# Minibinder design against a bacterial glycosyl transferase family protein

Target sequence: MNIEKKDYLVSIIMPCFNSEKYISEAIESVLKQTYSNFELIIIDDNSTDSTLKIINSFRDNRITIISFDENQGAGVARNKGIEVANGRFIAFLDSDDLWSKNKLEAQIKFMLDNNYHLTYSYYQCFDKKWN

Starting binder: SVKVKVNLIVEPLPNENGVKTAKDINDMFQKELAKFQKKVQKADEKIRPEGDKEKLKKKIDELAEVFFAKVFEESDKIIKKYQ

All structures and outcomes here are a model's predictions, not laboratory measurements.

## The binder's strand and neighbouring helices

Round 1 combined P12R and K57E, and came out ahead of the starting design in the prediction. In the loop after the binder's strand, Pro12 had rested against the target's Ile90. Arg12 kept that contact and hydrogen-bonded to the target backbone at Asn86, Gly87 and Arg88, partly through a backbone NH that proline lacks. Glu57, in the second helix, made the same contacts as lysine, so Arg12 was the likelier contributor. Both edits were carried forward.

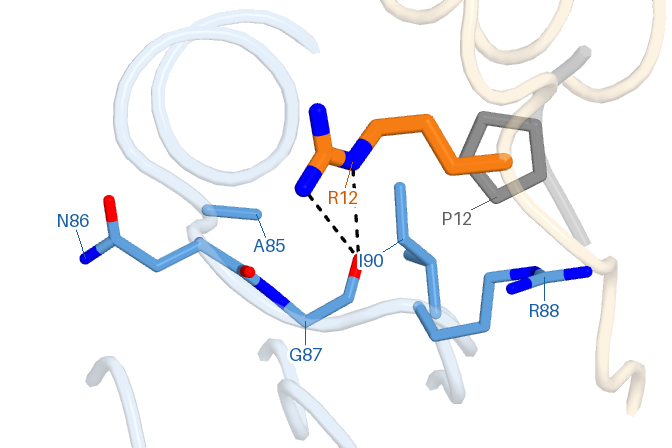
P12R near target Asn86, Gly87, Arg88 and Ile90, with the old side chain gray, the new one orange and target residues blue. In every panel, a dashed line is a polar contact in that particular model; the text counts only contacts that most of the models share.

Round 2 tried L8Y and K53L, leaving predicted affinity about level with the current lead. On the strand, Tyr8 added the target's Tyr120 to leucine's contacts with Phe92 and Leu118, but lost a backbone hydrogen bond to Phe92. Leu53 lay against target Phe126 and Trp130, as lysine had.

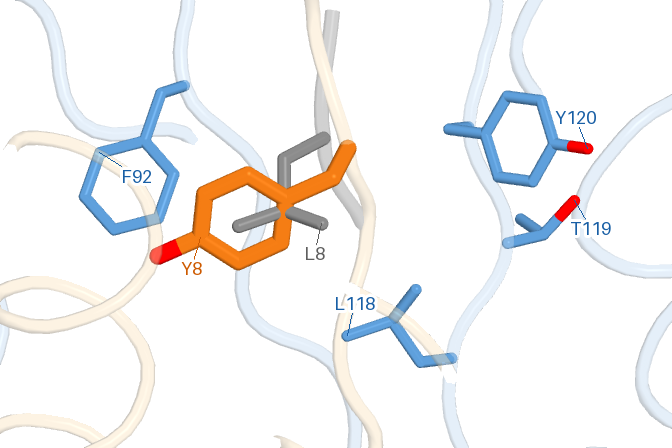
L8Y beside target Phe92, Leu118 and Tyr120.

With E11A and A22L in round 3, predicted affinity was higher. Ala11 gave up glutamate's salt bridge to the target's Arg88 but kept its backbone pairing with His117. In the first helix, Leu22 settled against target Ile82 and Ile90, which alanine had only grazed. Covering that hydrophobic patch plausibly helped, though neither edit was tested alone. This design became the current lead.

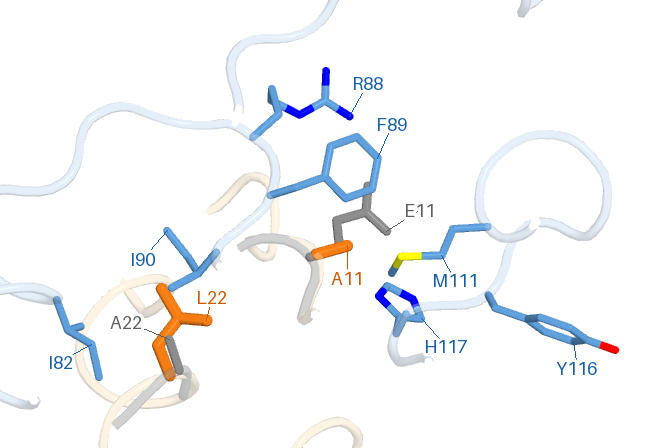
E11A and A22L among target Ile82, Arg88, Phe89, Ile90 and His117.

Round 4, K5Y with E73K, made no real difference to the prediction. On the strand, Tyr5 traded lysine's salt bridge with the target's Asp96 for ring contacts with Asp96 and Cys125, perhaps an even exchange. Binder position 73 stayed clear of the target.

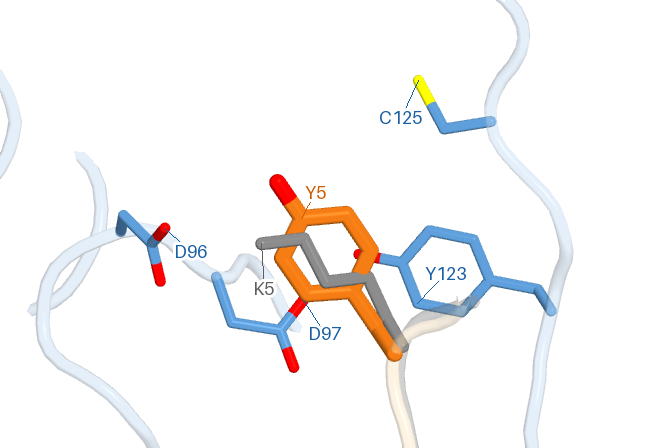
K5Y beside target Asp96, Asp97, Tyr123 and Cys125.

## The binder's loops and the interface edges

L13Y and D52F, in round 5, came out far behind in the prediction. Tyr13 leaned more fully on the target's His117, while Phe52, like aspartate, only brushed Trp130. The binder's Asp44 lost its hydrogen bond to Trp130. These small changes hardly explained the drop; losing Asp52 may have disturbed the loop between the binder's helices.

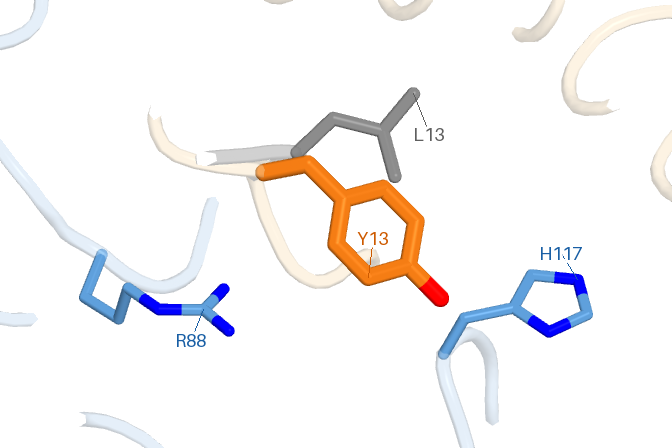
L13Y near target Arg88 and His117.

Round 6 paired R48Q with D52N, and predicted affinity held about steady. Gln48 stayed against the target's Trp130 but lost arginine's salt bridge to Asp127 and hydrogen bond to the Lys129 backbone, suggesting that these links were dispensable. Asn52, close to aspartate in shape, remained at the fringe.

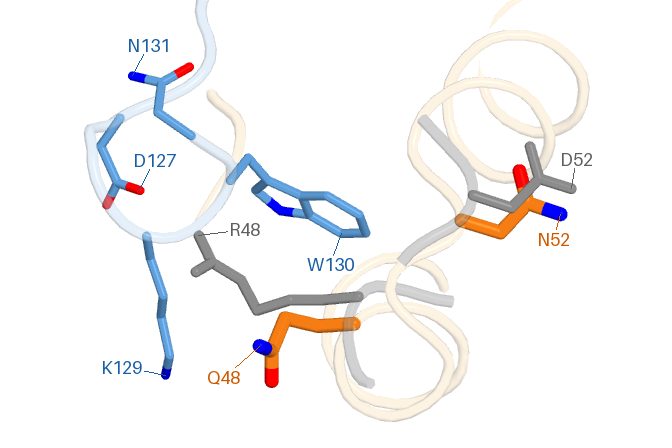
R48Q and D52N near target Asp127, Lys129 and Trp130.

Predicted affinity was lower in round 7, with N7D, A11V, D52N and K53Y. On the strand, Asp7 turned asparagine's hydrogen bond with the target's Lys103 into a salt bridge and added bonds to Trp99 and Ser121. The other edits preserved their contacts. The cause was unclear, although partly burying a charge can cost more than its new bonds repay.

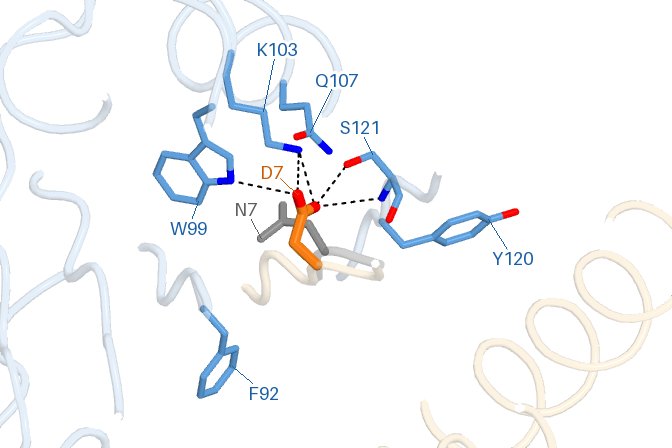
N7D among target Trp99, Lys103 and Ser121.

Round 8 brought L22I, K23S, G51F and D52Y, and fell far behind in the prediction. Ile22 retained leucine's partners, but the short Ser23 lost lysine's salt bridge to the target's Glu83 and most of its contact with Asn79 and Ile82. Neither new aromatic in the binder's loop engaged the target. Both the weakened helix contact and a strained loop could have contributed.

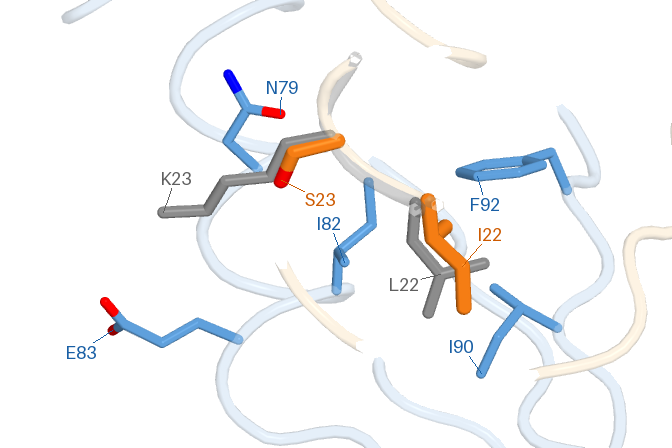
L22I and K23S facing target Asn79, Ile82, Glu83 and Ile90.

## The strand and the hydrophobic surface around it

In round 9, K5H, R12P, L22A and E57M lowered predicted affinity. Pro12 gave up the hydrogen bonds to the target backbone, and Ala22 pulled away from target Ile82 and Ile90, undoing contacts gained earlier. His5 also lacked the salt bridge to target Asp96, while Met57 behaved like glutamate. The result fitted a role for Arg12 and Leu22 without separating them.

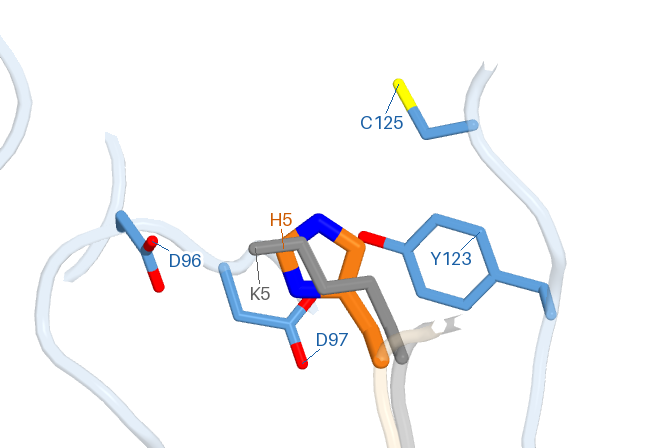
K5H beside target Asp96, Asp97 and Tyr123.

Round 10 combined L8Y, E57M, F68L and S75D, and roughly tied with the current lead in the prediction. Tyr8 spread across the target's Phe92, Leu118 and Tyr120, and Asp75 hydrogen-bonded to His117. Met57 and Leu68 kept their predecessors' partners. Small contact losses along the binder's strand may have offset the additions.

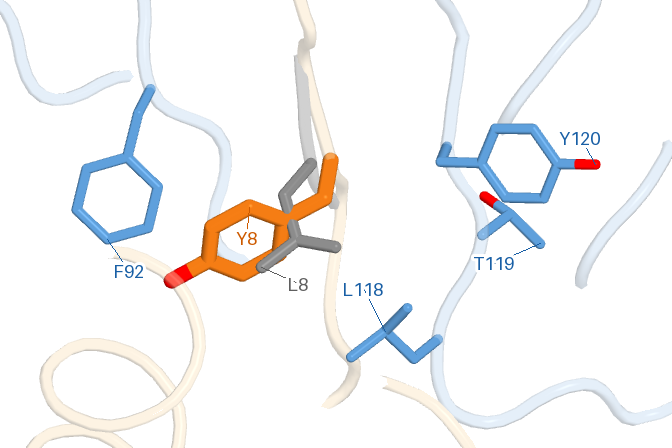
L8Y near target Phe92, Leu118 and Tyr120.

The I9F, A11I, I25V and S75D design of round 11 came out behind in the prediction. The binder's Ile9 had sat among target Phe89, Ala91, Gln107, Met111 and Thr119. The larger Phe9 left Phe89 and reached toward Trp99, Lys103 and Leu104. Ile11 added target Arg88 and Met111, Asp75 bonded to Tyr120, and Val25 remained marginal. The bulkier strand may have fitted less well despite its wider reach.

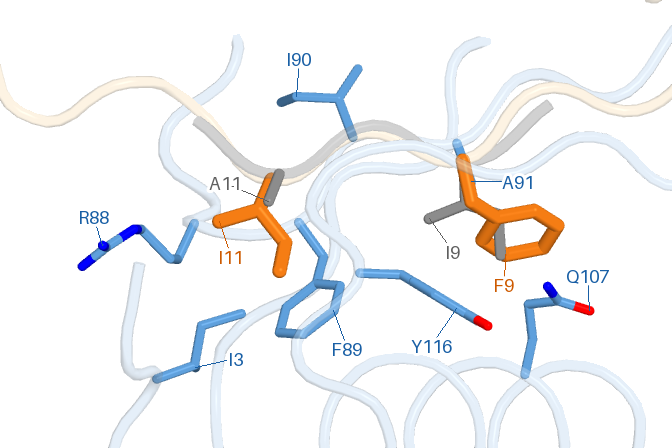
I9F and A11I near target Arg88, Phe89, Ala91 and Gln107.

Round 12, A11L with K23A, also gave lower predicted affinity. Leu11 extended to the target's Ile3 and Arg88, while Ala23 lost the salt bridge to Glu83 and retreated from Asn79 and Ile82. As in round 8, shortening the binder's Lys23 was a plausible cost, though leucine could have shared the blame.

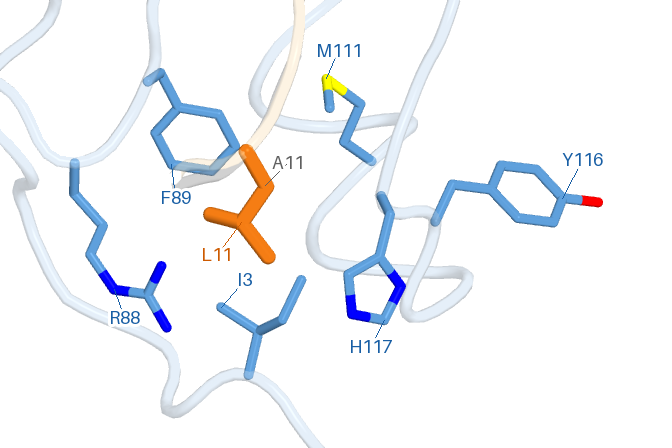
A11L among target Ile3, Arg88, Phe89 and His117.

L22F and D52E put round 13 far behind in the prediction. Phe22 met the same target isoleucines as leucine, and Glu52 still only skimmed Trp130, to which the binder's Asp44 again lost its hydrogen bond. A crowded ring or a disturbed loop was possible, but the contacts did not settle it.

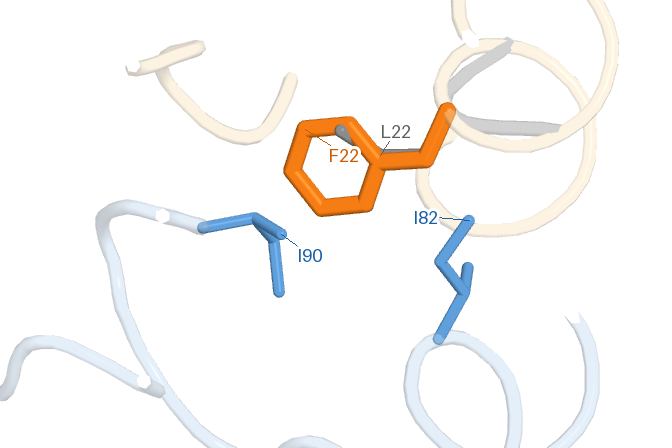
L22F against target Ile82 and Ile90.

## The strand beside the target's aspartates

Round 14 introduced K5Y, T21Q, D27K and I79V, and predicted affinity rose. Tyr5 again replaced the salt bridge, lying against the target's Asp96, Asp97, Tyr123 and Cys125. Gln21, Lys27 and Val79 had no lasting target contact, and Val79 gave up isoleucine's contact with His117. Since K5Y had brought no gain in round 4, the helix edits may have helped indirectly. All four were carried into the current lead.

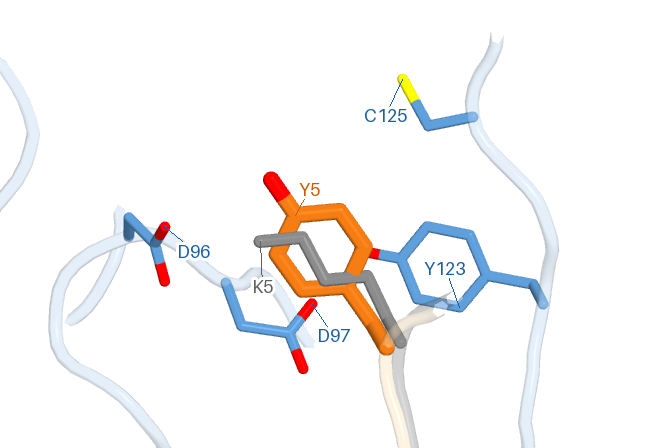
K5Y among target Asp96, Asp97, Tyr123 and Cys125.

After Y5H and N26S in round 15, the prediction was essentially unchanged. His5 kept the target's Asp97 and Tyr123 but let go of Asp96 and Cys125. Ser26 largely withdrew from target Ile82 and Phe92. Both binder positions seemed to tolerate a smaller side chain.

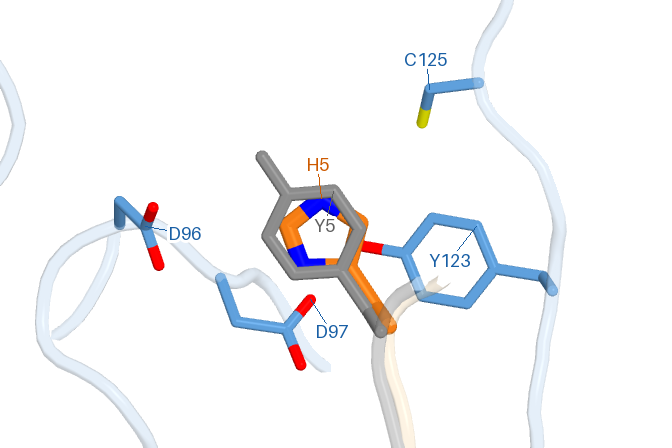
Y5H beside target Asp96, Asp97, Tyr123 and Cys125.

Round 16 tested K3R, N26Q, D52W and L56W, and predicted affinity was much lower. Arg3 preserved the salt bridge to the target's Asp96, and Gln26 added Arg78. Both tryptophans met target Phe126, and Trp56 bonded to Gln124, but neither touched Trp130. The binder's Ser1 also lost hydrogen bonds to target Asp127, so the large rings may have unsettled this end of the interface.

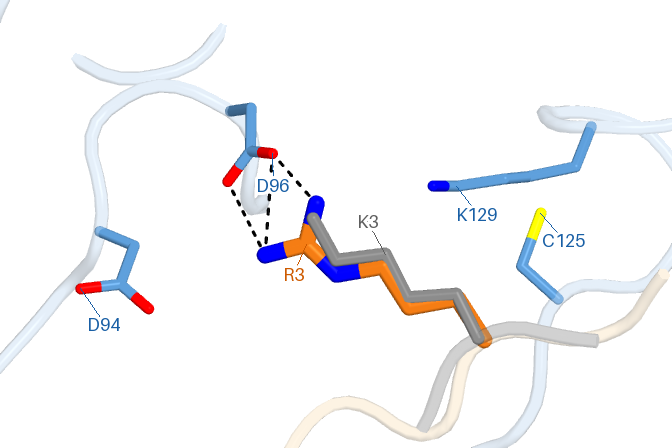
K3R near target Asp94, Asp96 and Cys125.

## The strand's middle and adjoining loop

With L8R, A11D, R12D and F72Y, round 17 came out far behind in the prediction. Arg8 left the target's Leu118 and placed a charge beside Phe92 and Tyr120. Asp12 lost the hydrogen bonds to target Ala85, Gly87 and Arg88. Those changes plausibly outweighed Asp11's salt bridge to target Arg88 and Tyr72's new bond to the Tyr120 backbone.

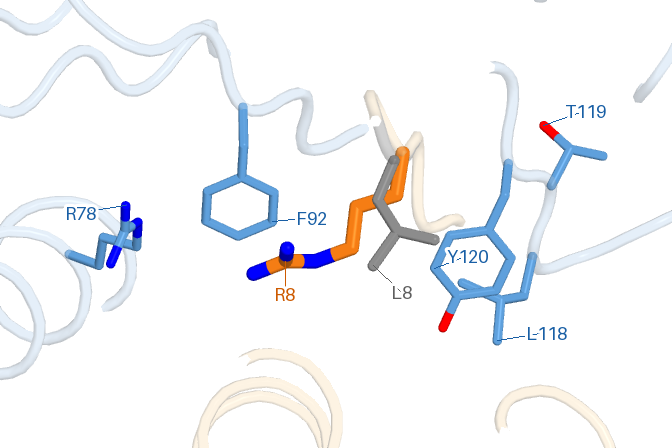
L8R among target Phe92, Leu118 and Tyr120.

Predicted affinity fell in round 18, with A11V, R12A, G51R and F68L. Ala12 kept its backbone pairing with the target's Arg88 but lost the bonds to Ala85 and Gly87, hinting that arginine's side chain mattered too. Val11 reached target Met1, Ile3 and Arg88, Arg51 bonded to the Lys129 backbone, and Leu68 retained its partners.

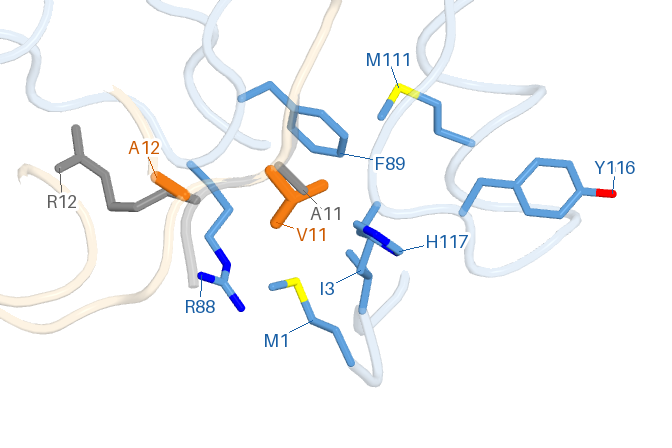
A11V and R12A near target Ile3, Arg88, Phe89 and His117.

Round 19 made Y5R, N7W, L8N and I9Y, and landed far behind in the prediction. Arg5 formed salt bridges with the target's Asp94 and Asp96, while the binder's Lys3 lost its own. Trp7 spread over target Trp99 and Tyr123 but dropped the hydrogen bond to Lys103. Asn8 lost target Leu118 and the backbone bond to Phe92, and Tyr9 left Phe89 and Met111. Disrupted hydrophobic packing was a likely contributor.

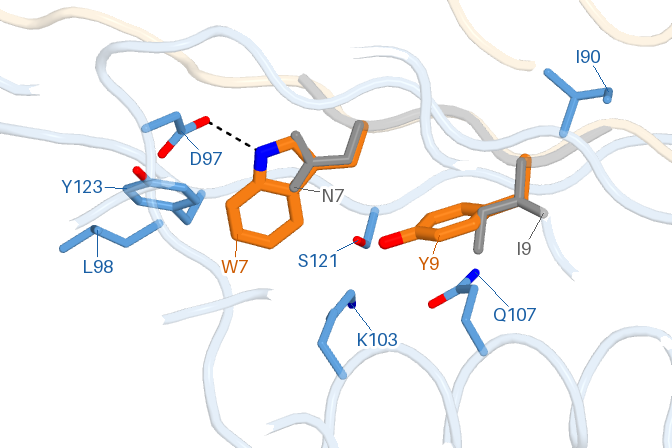
N7W and I9Y near target Asp97, Lys103, Gln107 and Tyr123.

## What the target favors

The best design came from round 14 and was far ahead of the start in the prediction, with a confidently modelled interface. It carried K5Y, E11A, P12R, T21Q, A22L, D27K, K57E and I79V.

Final binder: SVKVYVNLIVARLPNENGVKQLKDINKMFQKELAKFQKKVQKADEKIRPEGDKEKLEKKIDELAEVFFAKVFEESDKIVKKYQ

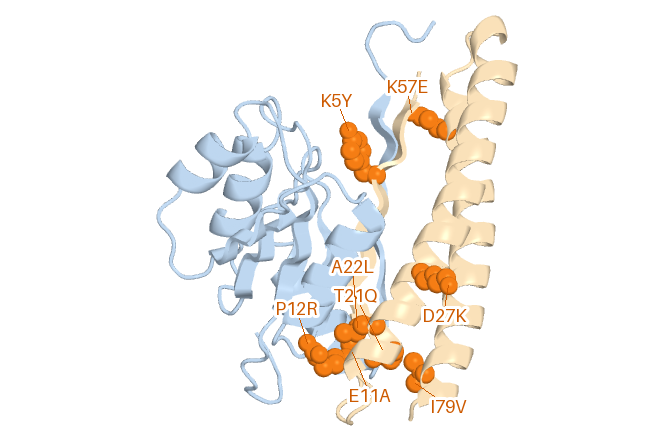
The final complex, with the target pale blue, the binder pale orange and side chains that differ from the start as orange spheres.

The predictions favored a binder strand whose backbone, from Ser1 to Arg12, paired with the target's. Along it, they favored a neutral polar Asn7, a hydrophobic residue at position 8, a compact aliphatic Ile9, a small Ala11, and Arg12 bonding to the target backbone. Position 5 accepted lysine, tyrosine or histidine.

In the binder's first helix, the preferred pair was Leu22 over target Ile82 and Ile90, and a long, positive Lys23 beside Glu83. In the second, Leu56 covered target Phe126 and Trp130, while Phe68 and Phe72 supplied hydrophobic contact around Leu118, Tyr120 and Tyr122.

The predictions argued against enlarging binder positions 9 and 11, putting charged or small polar residues at 8, shortening Lys23, and replacing Asp52 with an aromatic or glutamate. Because edits always came in groups, these preferences remained inferences, and extra contacts often failed to raise predicted affinity.